Target, profilin from budding yeast (Saccharomycetales): MSWQAYTDNLIATGKIDRAALYSRAGDSQWAQSQNLVLGGGEIQELAQGYDNPSELQAKGLHVQGQKYFLIKADDRSIYGKHDAEGIIAVRTKQTILIGHYPAGVQAGEATTIVEKLADYLISVGY

Starting design, a 72-residue minibinder: QPSPAEQFAAFLILLELLLSTQPRLTRRQYRVVRRLYREQYPGATPEQKRAFDRLRRRYRRRHRAFWDYLDQ

The site lay mainly on profilin's N-terminal and C-terminal helices. The binder's first helix ran across target Tyr6, Leu10, Thr13, Ile113 and Tyr120, while its N-terminal loop sat against target Ser2, Trp3, Tyr6 and Tyr126. Its second helix covered target Asp8, Asn9 and Ala12.

All structures and binding outcomes described here were computed, not measured. Each variant carried a mutation in the binder and was compared with the baseline, the best design up to that point.

## Variant 1: Gln7Met

Gln7, in the binder's first helix, rested against target Met1 and Ala5. Replacing it with methionine was predicted to weaken binding sharply. Met7 kept those neighbors and added target Ser2, but binder Glu6 stopped packing on target Tyr126, and binder Ile13 lost target Lys116. The helix may have settled less well across the site.

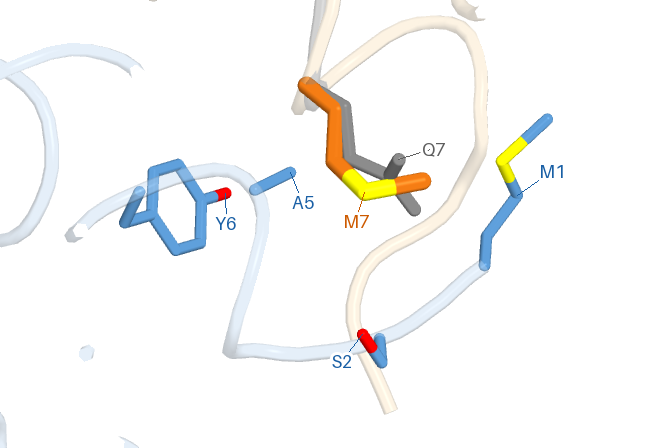
Gln7Met near target Met1, Ser2, Ala5 and Tyr6, with the old side chain in gray, the new one in orange and target residues in blue. Throughout, dashed lines are the polar contacts of just the one model drawn; the discussion ignores those that don't recur across predictions.

## Variant 2: Ala9Gly

Binder Ala9, also in the first helix, packed against target Tyr120. With glycine there, computed binding went up, and this variant became the baseline. Gly9 only grazed the ring. Glycine usually costs helix stability, so the gain may reflect relief of crowding against the tyrosine.

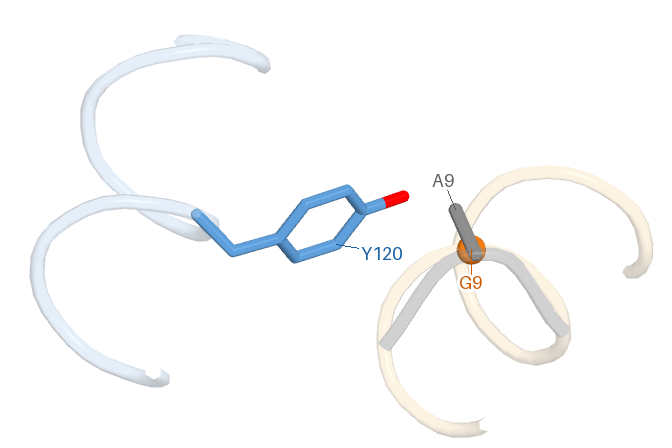
Ala9Gly beside target Tyr120.

## Variant 3: Val32Glu

In the binder's second helix, Val32 touched target Ala12. Glutamate was predicted to stabilize the complex and was carried forward. Glu32 still packed on Ala12, which binder Leu36 now reached as well. No salt bridge appeared, so a slightly better fit of the helix seemed a likelier cause than charge.

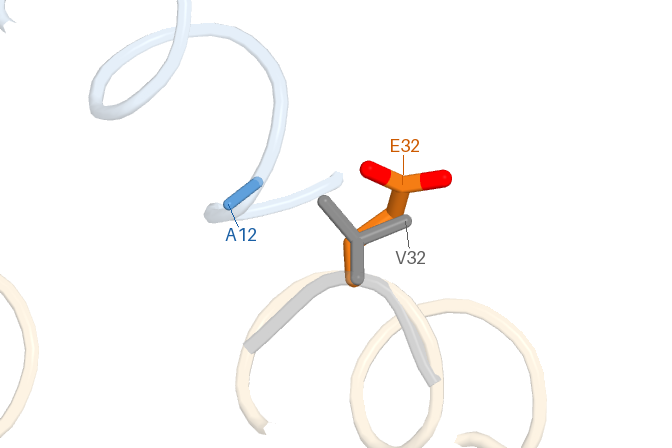
Val32Glu beside target Ala12.

## Variant 4: Leu36Phe

One turn along, binder Leu36 lay on target Asp8, Asn9 and Ala12. The phenylalanine variant was far inferior by the score. Phe36 touched the same residues, so the contacts did not explain the drop. A broad, rigid ring may have fitted poorly between the helices.

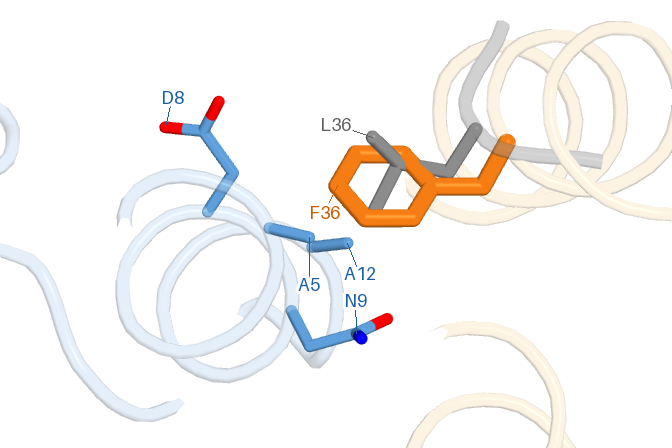
Leu36Phe with target Ala5, Asp8, Asn9 and Ala12.

## Variant 5: Gln1Gly

The binder's first residue, Gln1, made a backbone hydrogen bond to target Tyr126. Glycine left computed binding about level, so the baseline stood. Gly1 merely brushed target Trp3 and Tyr126, suggesting that the bond at this chain end had contributed little.

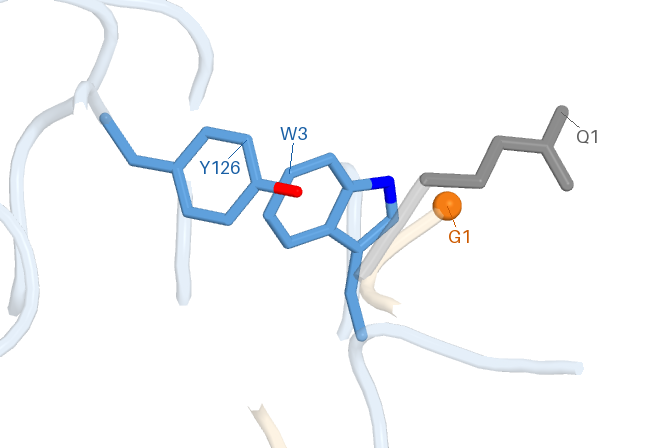
Gln1Gly near target Trp3 and Tyr126.

## Variant 6: Gln22Val

Gln22, in the loop after the binder's first helix, made only glancing contact with target Thr13 and Lys15. Valine was predicted neither to improve nor to impair binding, and was not kept. Val22 had no consistent partner on the target, and there had probably been little to lose.

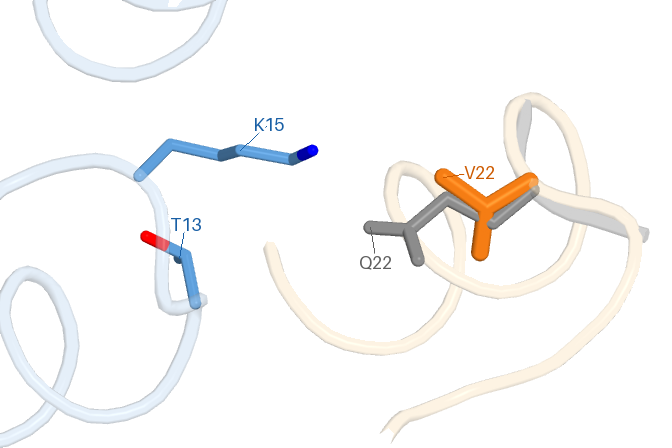
Gln22Val near target Thr13 and Lys15.

## Variant 7: Glu6Pro

Early in the first helix, binder Glu6 hydrogen-bonded to target Tyr126, packed on it and Val124, and made a backbone hydrogen bond to target Tyr120. Proline was predicted to destabilize the complex severely. Pro6 had backbone bonds to target Tyr6 and Tyr120 but lost Val124 and Tyr126. Binder Pro2 left target Ser2 and Tyr6 and, along with Gln1, met target Trp30. Losing the carboxylate and displacing the loop could both have been costly.

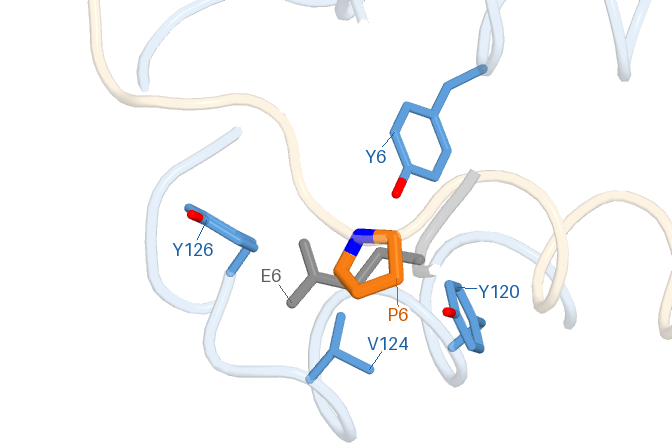
Glu6Pro among target Tyr6, Tyr120, Val124 and Tyr126.

## Variant 8: Ile13Arg

Midway along the first helix, binder Ile13 packed on target Lys116 and Tyr120. The arginine variant was comparable by the score and was set aside. Arg13 retained Tyr120, while binder Leu14 picked up Lys116. Arginine's long aliphatic stem may have stood in for isoleucine against the ring.

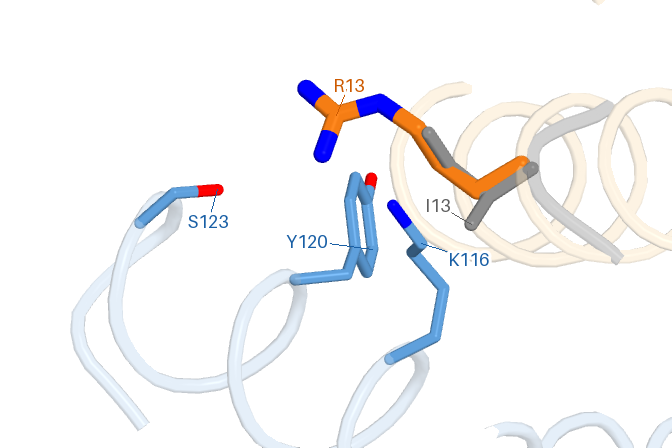
Ile13Arg with target Lys116, Tyr120 and Ser123.

## Variant 9: Ala10Gly

Binder Ala10 sat in the first helix against target Tyr6 and Tyr120. Changing it to glycine was predicted to strengthen binding, and the mutation joined the baseline. Gly10 lightly touched both rings, along with target Asn9 and Leu117. Binder Glu6 gained a backbone hydrogen bond to target Tyr6, and binder Gln40 bonded to target Asn9, although Leu36 lost target Ala12. A small shift of the binder may have favored these polar contacts.

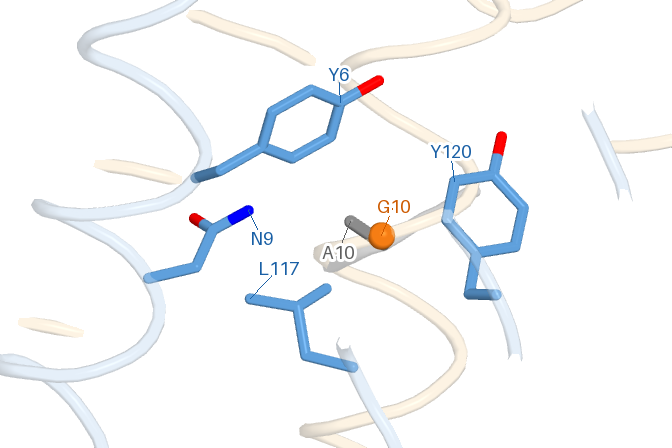
Ala10Gly among target Tyr6, Asn9, Leu117 and Tyr120.

## Variant 10: Gly10Ser

The binder's new Gly10, which skimmed target Tyr6, Asn9, Leu117 and Tyr120, was next changed to serine. Computed binding hardly moved, and glycine stayed. Ser10 packed on both tyrosines and hydrogen-bonded to Asn9. Binder Glu6 gained target Val124 but lost its backbone bond to target Tyr6. The hydroxyl's bond, which alanine could not make, may have paid for the added bulk.

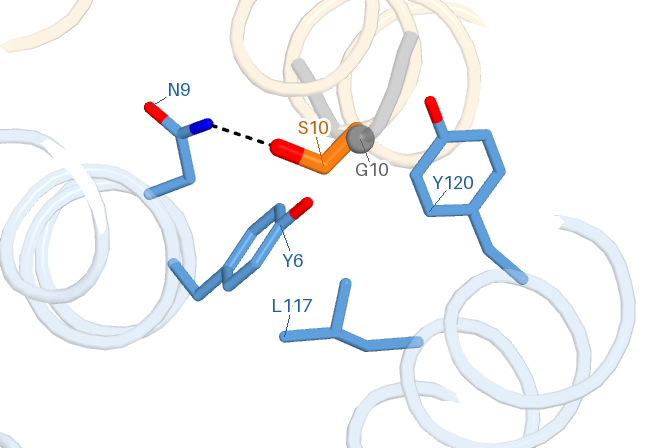
Gly10Ser with target Tyr6, Asn9, Leu117 and Tyr120.

## Variant 11: Glu32Ile

Binder Glu32 rested on target Ala12. Isoleucine made no clear difference to predicted binding and was not adopted. Ile32 held the same contact. Binder Gln22 and Gln29 gained hydrogen bonds to the target backbone, while Gln29 lost packing on target Thr13 and binder Leu36 lost target Asn9. The negative charge appeared dispensable.

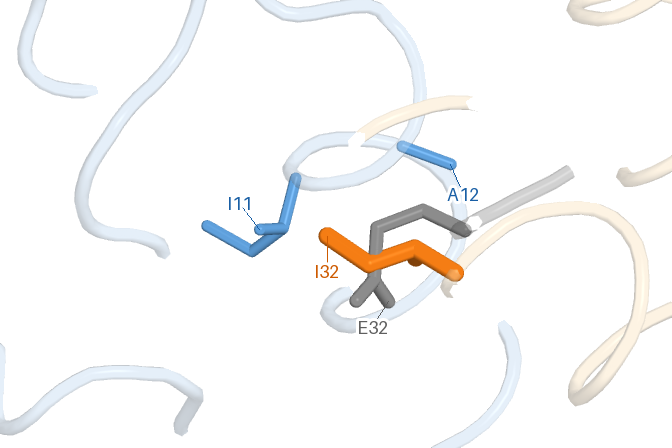
Glu32Ile beside target Ile11 and Ala12.

## Variant 12: Glu39Phe

Late in the second helix, binder Glu39 scarcely reached target Met1. With phenylalanine, the complex was predicted to be about as stable as the baseline, which was retained. Phe39 did pack on Met1, but covering a probably mobile terminus seemed to be worth little.

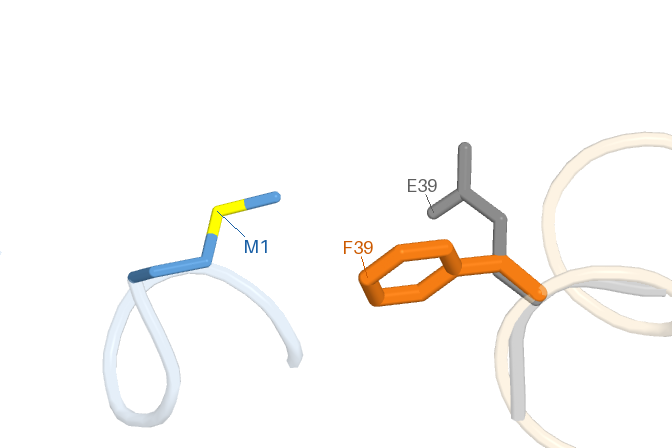
Glu39Phe beside target Met1.

## Variant 13: Leu36Val

Binder Leu36 now packed on target Asp8 and Asn9. Valine proved level with the baseline by the score, so leucine remained. Val36 touched Asp8 and target Ala12, amid several contact changes in both binder helices, including a new hydrogen bond from Gln40 to the backbone of target Ala5. The interface apparently could adjust to a smaller aliphatic residue.

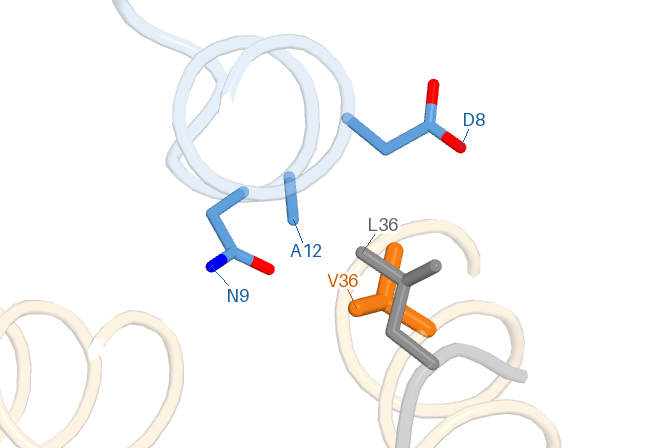
Leu36Val with target Asp8, Asn9 and Ala12.

## Variant 14: Leu36Phe

Phenylalanine again replaced binder Leu36, which lay on target Asp8 and Asn9, this time with Gly10 present. Computed binding went down steeply. Phe36 contacted Asp8 and target Ala12 but not Asn9. Valine had made that same exchange without penalty, which pointed to the ring's size or shape as the likely problem.

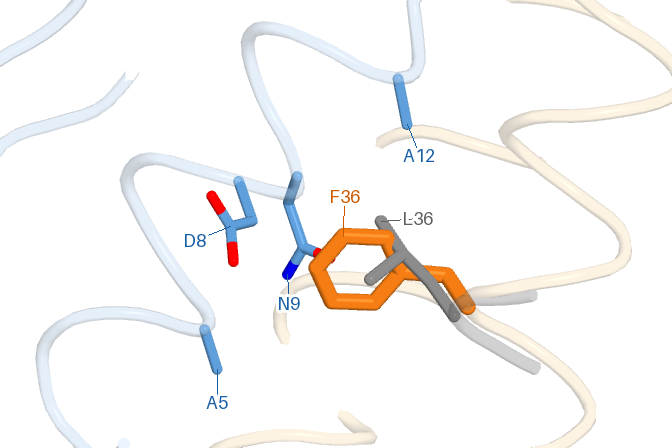
Leu36Phe against target Ala5, Asp8, Asn9 and Ala12.

## Variant 15: Pro2Gln

In the binder's N-terminal loop, Pro2 nestled among target Ser2, Trp3, Tyr6 and Tyr126. Glutamine was predicted to impair binding greatly. Gln2 kept all those neighbors and added hydrogen bonds to Ser2 and Tyr6, while binder Gln1 traded its bond to Ser2 for one to Tyr126. The added bonds probably could not replace the fit of a rigid proline ring among aromatic side chains.

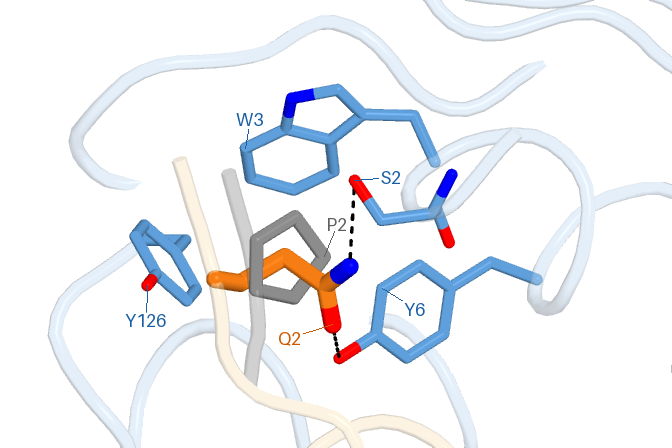
Pro2Gln among target Ser2, Trp3, Tyr6 and Tyr126.

## Variant 16: Gly9Tyr

Binder Gly9 lay just within reach of target Tyr120. Introducing tyrosine was predicted to weaken binding substantially. Tyr9 packed on Tyr120, but hydrogen bonds from binder Gln1 to target Ser2 and from the Glu6 backbone to target Tyr6 disappeared. The bulky ring may have pushed the helix away, consistent with glycine's advantage over alanine.

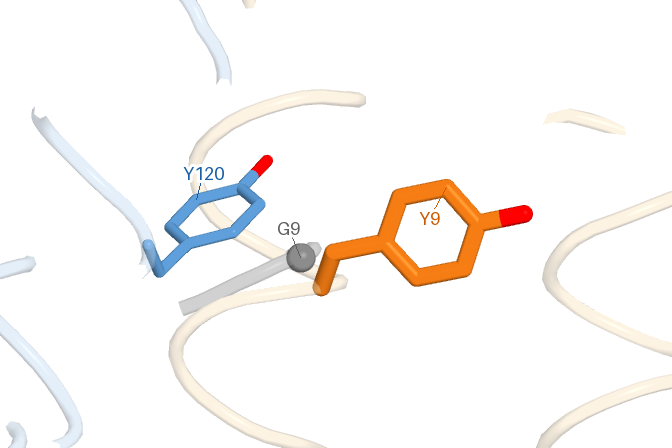
Gly9Tyr beside target Tyr120.

## Variant 17: Glu32Leu

Binder Glu32, on target Ala12, was changed to leucine. Computed binding stayed much the same, and the baseline held. Leu32 simply took over the contact. Glutamate, isoleucine and leucine are all larger than the original valine, so reach may have mattered more than polarity, though valine was only seen before Ala10Gly.

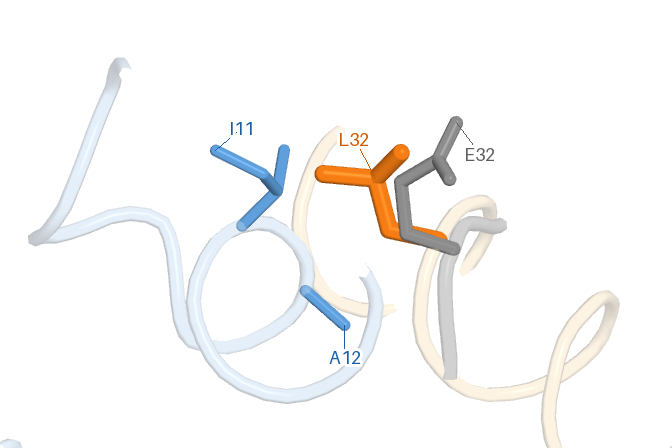
Glu32Leu beside target Ile11 and Ala12.

## Variant 18: Pro2Arg

Arginine took the place of binder Pro2, which packed on target Ser2, Trp3, Tyr6 and Tyr126. The result was markedly inferior by the score. Arg2 made only faint contact with Ser2 and Trp3. Binder Gln1 lost its bond to Ser2, and binder Glu6 lost both its backbone bond to Tyr6 and its packing on Tyr126. As with glutamine, a flexible polar side chain seemed a poor substitute for the ring.

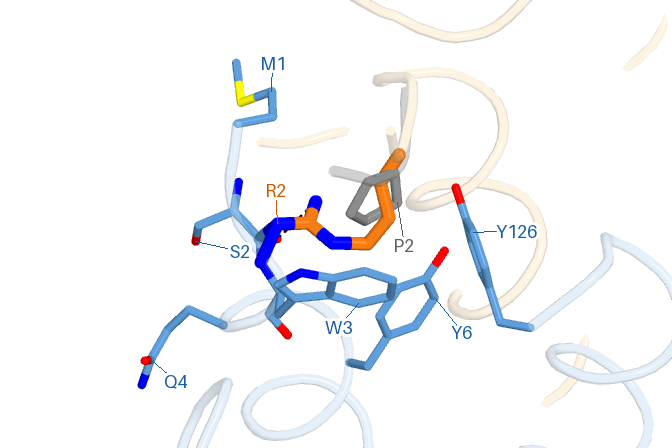
Pro2Arg with target Met1, Ser2, Trp3, Gln4, Tyr6 and Tyr126.

## The final design

The best design was variant 9, carrying Ala9Gly + Ala10Gly + Val32Glu. It was predicted to bind far more strongly than the starting design, and its interface was modelled with confidence.

Final sequence: QPSPAEQFGGFLILLELLLSTQPRLTRRQYREVRRLYREQYPGATPEQKRAFDRLRRRYRRRHRAFWDYLDQ

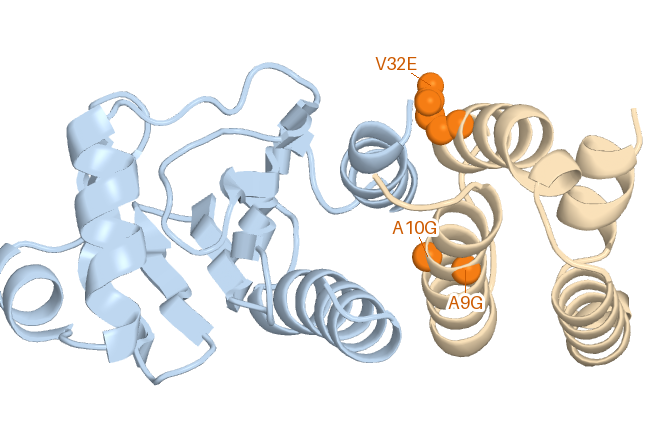
The final complex, with the target in pale blue, the binder in pale orange and the side chains that differ from the start as orange spheres.

## What the predictions favor

At the aromatic end of the site, the predictions favored binder Pro2 among target Trp3, Tyr6 and Tyr126, with Glu6 hydrogen-bonded to Tyr126 and Gln7 over target Ala5. Glutamine or arginine at 2, proline at 6 and methionine at 7 each carried a large predicted penalty.

Facing target Tyr6 and Tyr120, they favored very small residues: glycine at binder position 9, where tyrosine fared badly, and glycine or serine at 10. On the second helix, position 36 suited leucine or valine but not phenylalanine, and position 32 accepted glutamate, isoleucine or leucine against target Ala12.

Binder Leu14, Leu17 and Leu18 supplied hydrophobic packing around target Leu10, Thr13, Ile113 and Leu117, while Gln29 and Gln40 hydrogen-bonded to target Thr13 and Asn9. None of these was mutated, so their importance rested on the modelled contacts alone. Binder positions 1, 13, 22 and 39 each tolerated the one substitution tried.

Overall, the predictions favored room for the first helix beside the target's tyrosines and an undisturbed N-terminal loop. Adding aromatic bulk to the binder never improved computed binding.